# Side-chain changes in an antibody against a Puccinia hydrophobin

The starting design is an antibody Fv modelled against a hydrophobin from Puccinia graminis f. sp. tritici, which it meets mainly through its heavy-chain loops. All structures and binding effects described here come from computation rather than measurement.

Target sequence: MQLYQSNLLAVMMVLVGITSAKFPCPGEKSYGGCGVEDKNGGRATMIMTPAYSSSRGSFTCAKIKVNNEYSKVAACCVPTAMDKLDPAIGGKRLAMGDYHNMCNFVSDVANPPQ

Starting design: VH: QVQLVQSGAEVKKPGSSVKVSCKASGGISGNLAISWVRQAPGQGLEWMGWINLYDDKTNYAQKFQGRVIITADESSNTAYMELNSLKSEDTAVYYCAKLLPYYSPSSGTIVFSALAIWGQGTMVTVSS VL: DIVLTQTPLSLPVSLGDQASISCRSSQSLLDSDGNNYLHWYLQKPGQSPKLLIYKASNRASGVPDRFSGSGSGTDFTLKISRVEAEDLGVYFCSQTLDTDKITFGAGTKLELK

Backbone model:
Amino acid sequence: MQLYQSNLLAVMMVLVGITSAKFPCPGEKSYGGCGVEDKNGGRATMIMTPAYSSSRGSFTCAKIKVNNEYSKVAACCVPTAMDKLDPAIGGKRLAMGDYHNMCNFVSDVANPPQ
Amino acid sequence: QVQLVQSGAEVKKPGSSVKVSCKASGGISGNLAISWVRQAPGQGLEWMGWINLYDDKTNYAQKFQGRVIITADESSNTAYMELNSLKSEDTAVYYCAKLLPYYSPSSGTIVFSALAIWGQGTMVTVSS
Amino acid sequence: DIVLTQTPLSLPVSLGDQASISCRSSQSLLDSDGNNYLHWYLQKPGQSPKLLIYKASNRASGVPDRFSGSGSGTDFTLKISRVEAEDLGVYFCSQTLDTDKITFGAGTKLELK
């Protein structure tokens, strides 16, 4: 019983995680974004790129890469968090303080390990 | 960091086809589009089409409709451009380039803008 | 189709000169988001094009501040405050307001007198 329920929940969580990666951004921080944390150089930064959207108010970070890594974080941000992208890393590098001020965390992102 | 490396030069006869590859370091997935642009010798730049890497949808310039096929293979991190029914006028350098995404508040969707990173180019010569 | 007209088509200069290149669009490139979807590229001899300026006035990463872009709507200008040898080549403007029909200007060749 308990092992069966755990295995079913794990399978359901994986399937739901893959298919339920879309999220809304209601309120003033209305721009969906995807990020990876970069700890090189001693100070952590968050590198943000726009989340995929094909219809208003529906964002996803599934399969989105930033700085050659699958994104780890989904967030709702102000526009300036993800303007003026650096093409070399595919995103905008933010100091962690700026990231926390500009963005509201939504979820971790379940992407394939690489 | 990110580089686009294209396949080597090709010499083709009229009526044949060419398929040029464009391999991205760090993969070709997610929020990117790959555009193909050509440049005939001594001429300007001519856009051929692009592929949205998220949903594999393509958009072709009308001049190339029916002759161009743009594809991507995520497993090999490679985009392809195939041009069929080659003519001598198709002699050109063919470039792939990455489009960067921007969220458009007016459309409520992702749009693509500047061609931010370009491959080295592939010379295709069409001669008898 | 959005037509981009560049002037001049050839611009002879001496090193250290200021250079100015114009791009005129057949229709406004100003989107309702407040951005002008006009971009500038430099193609040096024997090289691929390289992005210099995007959305009219934003310098791409690694582009020296002697390059500046300005303009809105239908009229756009690229300026080089002091031309260096590495700046020689062909400059193209391009629009992506109509992402279904991306177009380029004919190019402006920046060359030594």

Numbering is sequential along each chain. H: and L: mark the antibody's heavy and light chains, and unprefixed residues belong to the target.

CDR-H3 lies along the target loop from Ala51 to Phe59, making backbone hydrogen bonds to Ser53 and Arg56, and also reaches Tyr31, Pro50, Leu85 and Pro87. CDR-H1 and CDR-H2 meet the stretch from Lys63 to Lys65, while L:Tyr54 rests against Lys84. Each design is compared with the template, the best sequence so far.

## 1. H:Tyr103Leu and H:Pro105Ile

In CDR-H3, H:Tyr103 lies against Tyr31, Ser53 and Phe59, while H:Pro105 touches Tyr31 and hydrogen-bonds through its backbone to Arg56. Predicted binding is reduced. Both new residues contact Tyr31 and Pro79, but the leucine misses Phe59 and H:Gly108 loses its bonds to Ser53 and Arg56. The loop seems to shift, giving up aromatic packing.

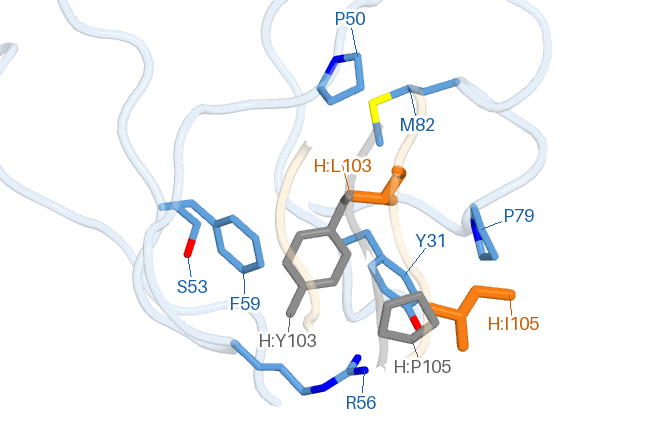
H:Tyr103Leu and H:Pro105Ile near Tyr31, Arg56 and Phe59, with old side chains gray, new ones orange and target residues blue. These views use one predicted model apiece and draw its polar contacts as dashes; some don't hold up in repeat predictions, and the text doesn't count them.

## 2. H:Ser29Thr and H:Ser107Tyr

H:Ser29 in CDR-H1 grazes Lys63, Lys65 and Tyr70, and H:Ser107 in CDR-H3 brushes Arg56. Predicted affinity falls sharply, and the antibody can no longer be placed reliably. Such light contacts do not explain the loss, though added bulk could crowd either loop.

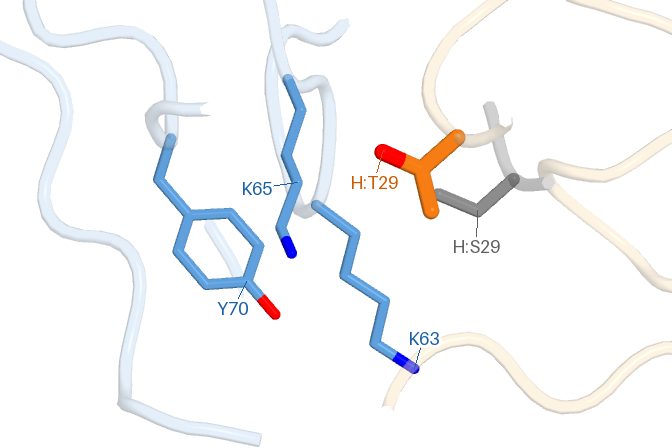
H:Ser29Thr beside Lys63, Lys65 and Tyr70.

## 3. H:Pro101Leu and H:Pro105Asp

H:Pro101 nestles against Pro50 and Leu85, and H:Pro105 meets Tyr31 and Arg56. Replacing both is computed to be strongly unfavorable, leaving no dependable pose. Removing two prolines may loosen CDR-H3, and the nearby Arg56 does not appear to make aspartate a sufficient compensation.

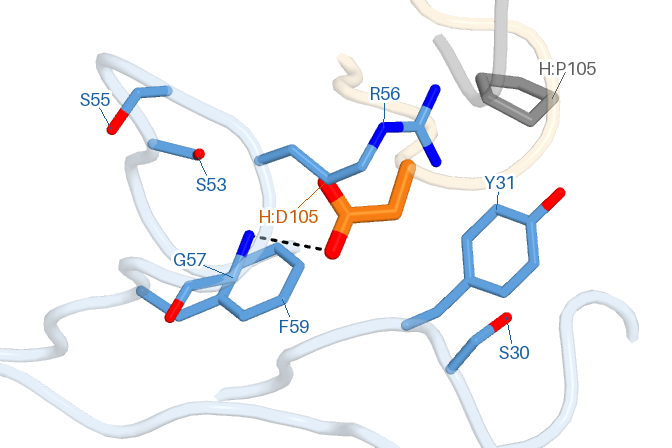
H:Pro105Asp near Tyr31, Ser55 and Arg56.

## 4. H:Tyr54Lys and H:Tyr103Pro

H:Tyr54 in CDR-H2 sits against Tyr52, Thr60 and Ile64, with a backbone bond to Lys63, while H:Tyr103 covers Tyr31, Ser53 and Phe59. The modelled interaction gets much weaker and its geometry becomes uncertain. Two aromatic surfaces disappear at once, and the lysine would bring positive charge near Lys63.

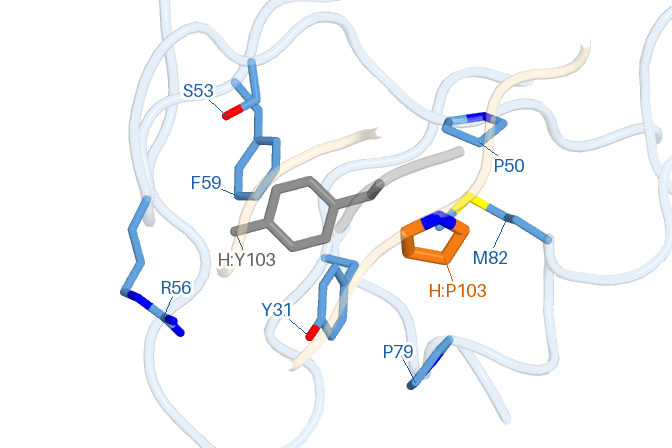
H:Tyr103Pro with Tyr31, Ser53 and Phe59.

## 5. H:Tyr54Met and H:Gly108Leu

These substitutions replace the ring against Tyr52, Thr60 and Ile64, and the CDR-H3 glycine whose backbone bonds to Ser53 and Arg56. Predicted binding is greatly reduced, with no convincing placement. Methionine lacks the ring's flat face, and leucine may not suit a backbone shape that glycine allows.

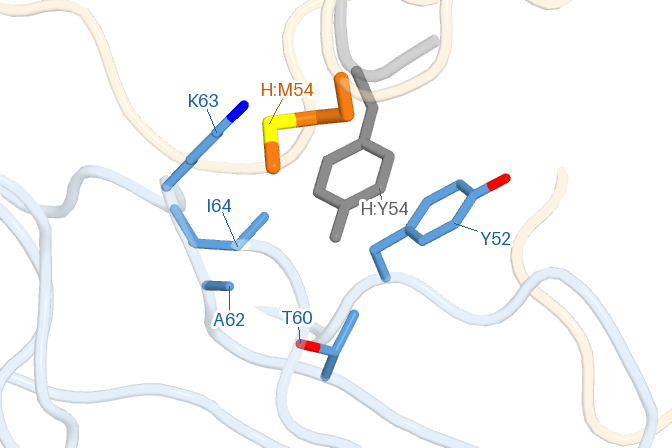
H:Tyr54Met among Tyr52, Thr60 and Ile64.

## 6. H:Gly30Pro and H:Tyr103Ser

H:Gly30 in CDR-H1 pairs backbone to backbone with Lys63, and H:Tyr103 contacts Tyr31, Ser53 and Phe59. This pair is predicted to weaken binding severely, and no clear arrangement emerges. Proline restricts the backbone and has no amide hydrogen to donate, while serine is probably too short to replace the ring.

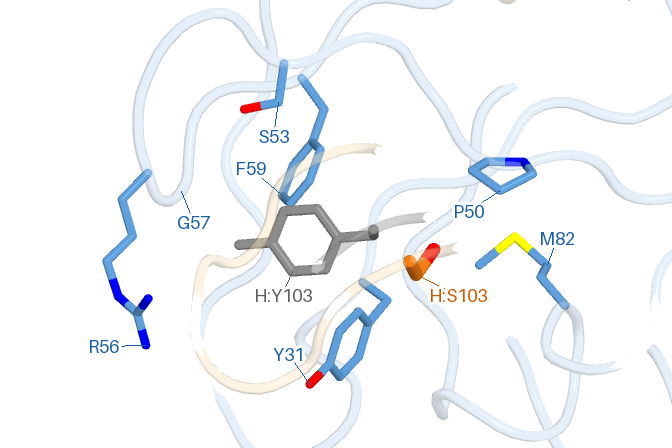
H:Tyr103Ser with Tyr31, Ser53 and Phe59.

## 7. H:Asp55Arg and H:Leu100Tyr

H:Asp55 in CDR-H2 only skims Tyr52, whereas H:Leu100 at the base of CDR-H3 leans on Pro87. Predicted affinity falls steeply, without a trustworthy model of the complex. Either a charge reversal near the lysine-bearing loop or crowding at Pro87 could be responsible.

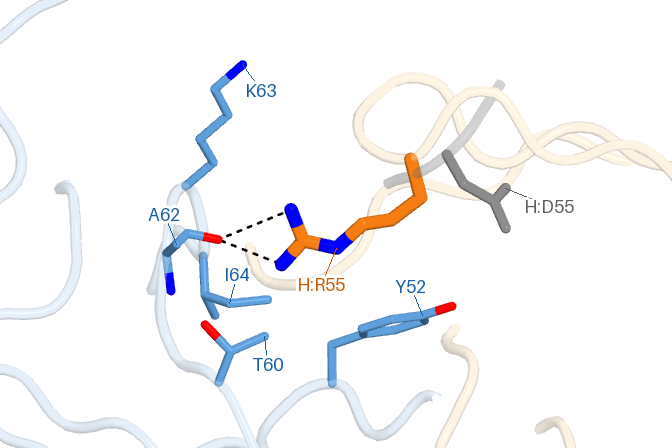
H:Asp55Arg near Tyr52, Thr60 and Lys63.

## 8. H:Asn31Ser and H:Tyr54Trp

H:Asn31 in CDR-H1 and H:Tyr54 both touch Ile64, and the tyrosine also meets Tyr52, Thr60 and Lys63. The result is computed to be very unfavorable, with the docking unresolved. Tryptophan keeps an aromatic surface but may be too wide, while serine may leave a gap beside Ile64.

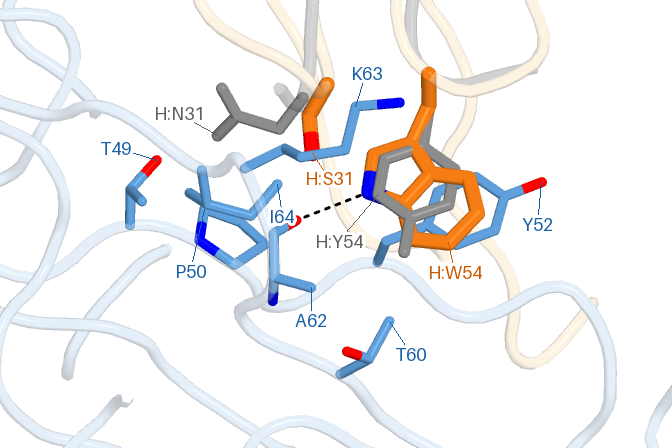
H:Tyr54Trp and H:Asn31Ser around Tyr52, Thr60 and Ile64.

## 9. H:Asn31Phe and H:Thr109Gln

H:Asn31 rests on Ile64, and H:Thr109 in CDR-H3 on Ser54. The modelled interaction gets far weaker, and again no pose is credible. Both replacements are larger and may not fit, although size cannot be the whole story at H:31, since the serine design fared badly too.

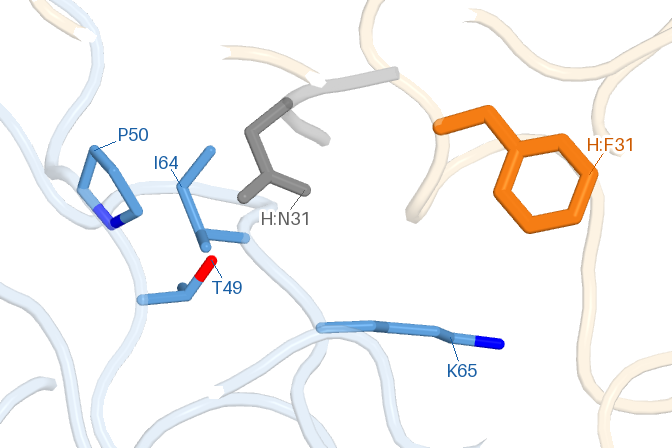
H:Asn31Phe, laid onto the template's pose, near Thr49, Pro50, Ile64 and Lys65.

## 10. H:Gly26Leu and H:Ser29Ala

In CDR-H1, the backbone of H:Gly26 bonds to Lys65, and H:Ser29 lightly touches Lys63, Lys65 and Tyr70. Predicted binding is reduced. The leucine merely grazes Asn68, and the alanine Lys65. H:Val2 gains Ala88, but the H:Gly108 bond to Arg56 and the L:Tyr54 contact with Lys84 disappear. A looser hold on Lys65 is a plausible cause.

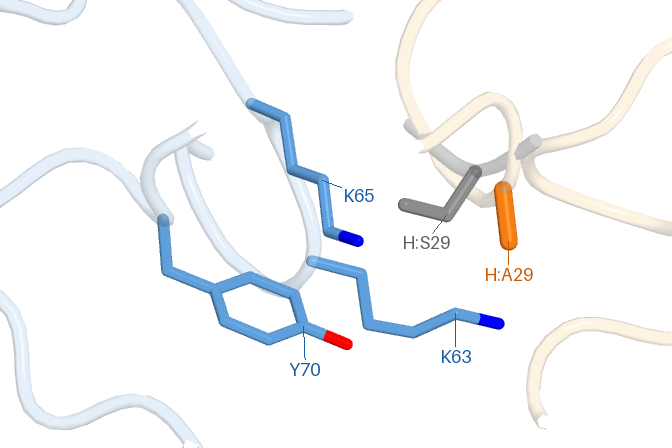
H:Ser29Ala beside Lys63, Lys65 and Tyr70.

## 11. H:Tyr103Phe and H:Ile110Phe

H:Tyr103 meets Tyr31, Ser53 and Phe59, while H:Ile110 in CDR-H3 lies along Ala51 to Ser53 and pairs with the Ser53 backbone. Predicted affinity falls. H:Phe103 keeps Tyr31 and Phe59, and H:Phe110 keeps Ala51 and Tyr52, but both lose Ser53. The missing hydroxyl or the broken backbone pairing could account for this.

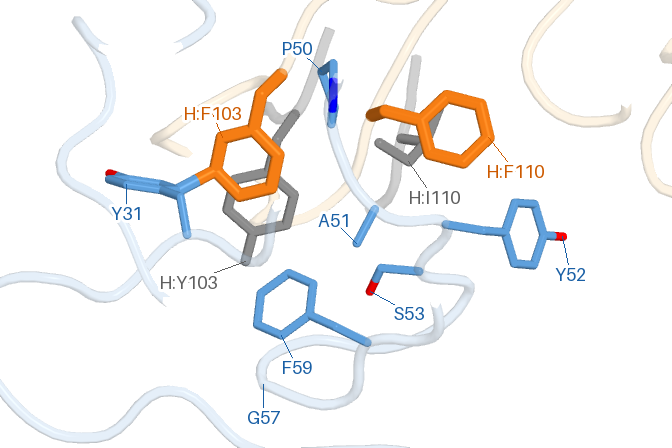
H:Ile110Phe and H:Tyr103Phe with Tyr31, Tyr52, Ser53 and Phe59.

## 12. H:Tyr54Phe and H:Phe112Arg

H:Tyr54 contacts Tyr52, Thr60, Lys63 and Ile64, while H:Phe112 in CDR-H3 has no consistent target partner. The substitutions are predicted to weaken binding. H:Phe54 keeps all but Thr60, and the arginine finds no partner. H:Gly108 loses both bonds, and H:Thr109 moves from Ser54 to Ala51 and Tyr52. The arginine may be reshaping CDR-H3, so the lost hydroxyl cannot be singled out.

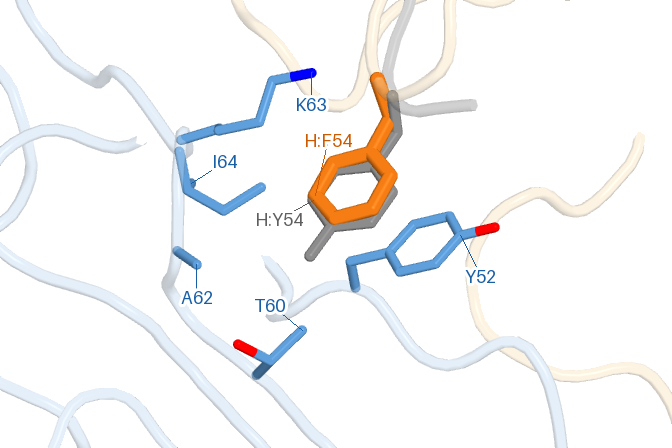
H:Tyr54Phe among Tyr52, Thr60, Lys63 and Ile64.

## 13. H:Ile110Leu and L:Asp98Asn

H:Ile110 runs along Ala51, Tyr52 and Ser53, while L:Asp98 in CDR-L3 makes no lasting target contact. Predicted binding is improved, and this design becomes the template. The leucine sits against Pro50 and Tyr52 and preserves the Ser53 backbone pairing. H:Ser29 gains a bond to the Lys65 backbone, though L:Tyr54 leaves Lys84. Leucine's different branching may fit better, but the asparagine, still without a partner, could contribute indirectly.

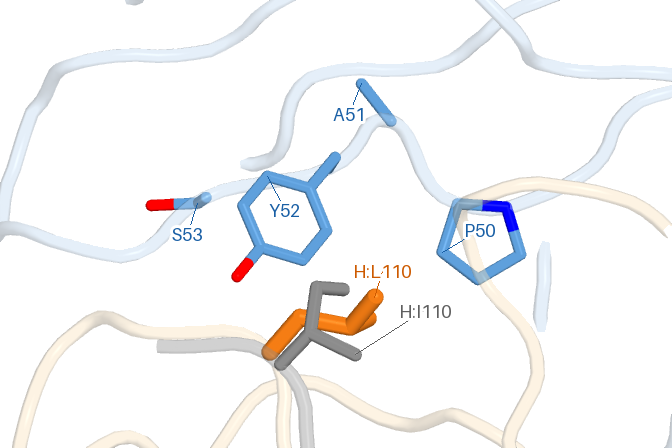
H:Ile110Leu along Pro50, Ala51, Tyr52 and Ser53.

## 14. H:Tyr103Leu and H:Leu110Gln

In the new template, H:Tyr103 touches Tyr31 and Phe59, and H:Leu110 touches Pro50 and Tyr52 while bonding to Ser53. The modelled interaction gets weaker. H:Leu103 keeps both partners and adds Pro50, but the glutamine retains only the backbone bond. That suggests H:110 needs nonpolar packing as well, although the lost ring at H:103 may also matter.

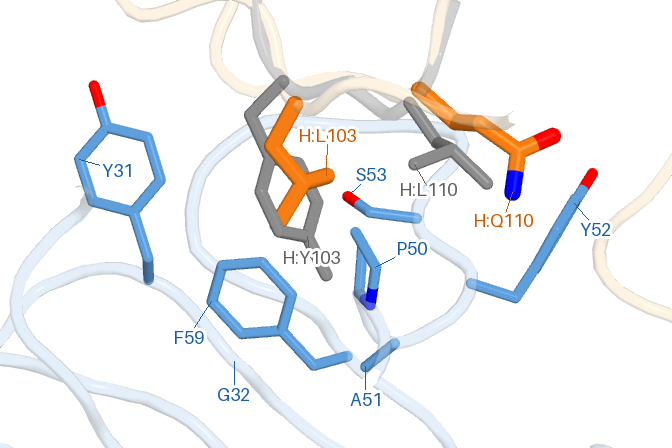
H:Tyr103Leu and H:Leu110Gln with Tyr31, Pro50, Tyr52 and Phe59.

## 15. H:Asp55Glu and H:Ser106Tyr

H:Asp55 brushes Tyr52, and H:Ser106 in CDR-H3 bonds to Arg56 through its backbone. The pair is computed to be unfavorable. The longer glutamate reaches Tyr52 and hydrogen-bonds to it, and H:Tyr106 keeps the Arg56 bond, but H:Tyr54 loses its bond to Lys63. The new contact may come at the cost of displacing that neighbor.

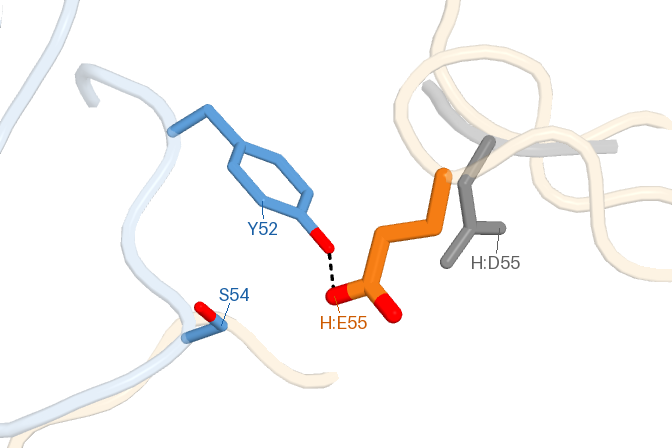
H:Asp55Glu near Tyr52 and Ser54.

## 16. H:Ile28Leu and H:Pro105Ser

H:Ile28 in CDR-H1 grazes Lys65, and the H:Pro105 backbone bonds to Arg56. Predicted affinity rises, and both substitutions join the template. The leucine still only grazes Lys65, the serine lightly touches Tyr31 and Arg56, and H:Gly108 loses its Ser53 bond. These contacts do not explain the gain. Perhaps a small, neutral residue at H:105 lets CDR-H3 settle in a way that isoleucine and aspartate do not.

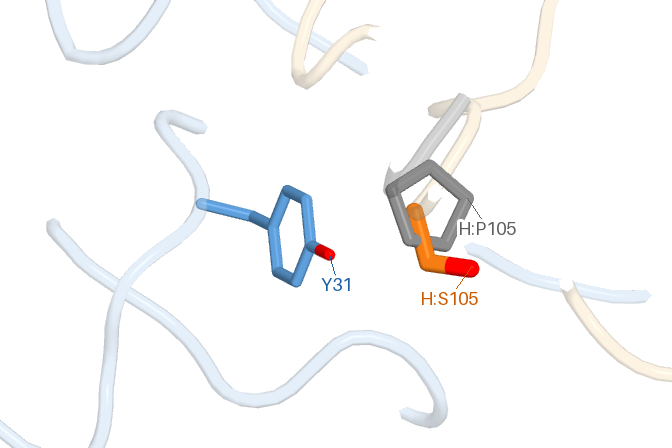
H:Pro105Ser beside Tyr31.

## 17. H:Ser29Arg and H:Tyr103Lys

H:Ser29 now rests on Lys65 and bonds to its backbone. H:Tyr103 sits among Tyr31, Pro50, Phe59 and Met82, bonding to the backbones of Gly32 and Ala51. Predicted binding is drastically reduced, and no reliable pose remains. Arginine would put like charge beside Lys65, and lysine would put a charge in a largely nonpolar pocket.

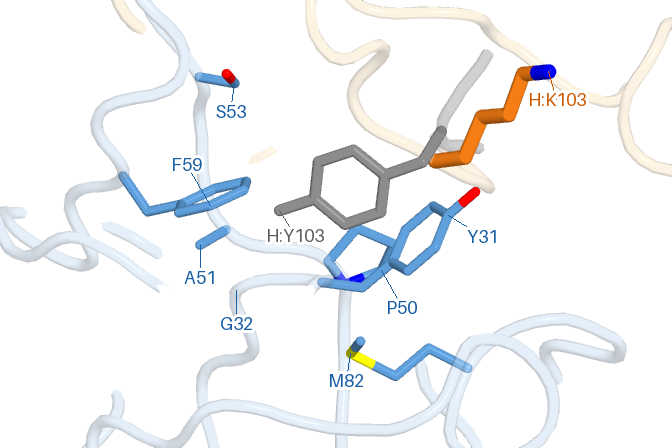
H:Tyr103Lys among Tyr31, Pro50, Phe59 and Met82.

## The resulting antibody

Design 16 is the best overall, carrying H:Ile28Leu, H:Pro105Ser, H:Ile110Leu and L:Asp98Asn. Its predicted binding is much stronger than that of the starting design, with moderate confidence in the modelled interface.

Final design: VH: QVQLVQSGAEVKKPGSSVKVSCKASGGLSGNLAISWVRQAPGQGLEWMGWINLYDDKTNYAQKFQGRVIITADESSNTAYMELNSLKSEDTAVYYCAKLLPYYSSSSGTLVFSALAIWGQGTMVTVSS VL: DIVLTQTPLSLPVSLGDQASISCRSSQSLLDSDGNNYLHWYLQKPGQSPKLLIYKASNRASGVPDRFSGSGSGTDFTLKISRVEAEDLGVYFCSQTLNTDKITFGAGTKLELK

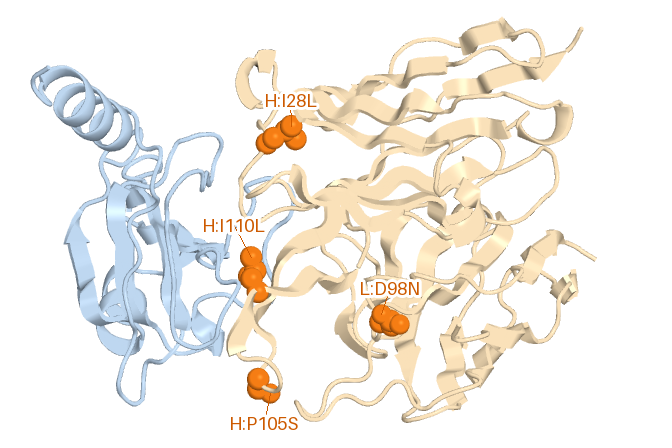
The whole final complex, with the target pale blue, the antibody pale orange and side chains that differ from the start as orange spheres.

## What this target wants

Because substitutions came in pairs, preferences at single positions are inferences. The predictions favor tyrosine at H:103, where a ring meets Tyr31, Pro50, Phe59 and Met82 and a hydroxyl can reach target backbone. They also favor tyrosine at H:54, against Tyr52, Thr60 and Lys63. Leucine at H:110 supplies nonpolar packing while keeping the Ser53 backbone bond, and H:Leu100, H:Pro101, H:Ala116 and H:Ile117 cover Pro50, Leu85 and Pro87.

Around these, the models prefer small or polar residues: H:Ser29 and H:Gly30 along the Lys63 to Lys65 backbone, H:Asn31 bonding to Thr49 and Pro50, and H:Ser105 and H:Ser106 near Arg56. They argue against replacing either tyrosine, adding bulk from H:106 to H:109, putting an aromatic or polar side chain at H:110, or bringing positive charge near Lys63 and Lys65.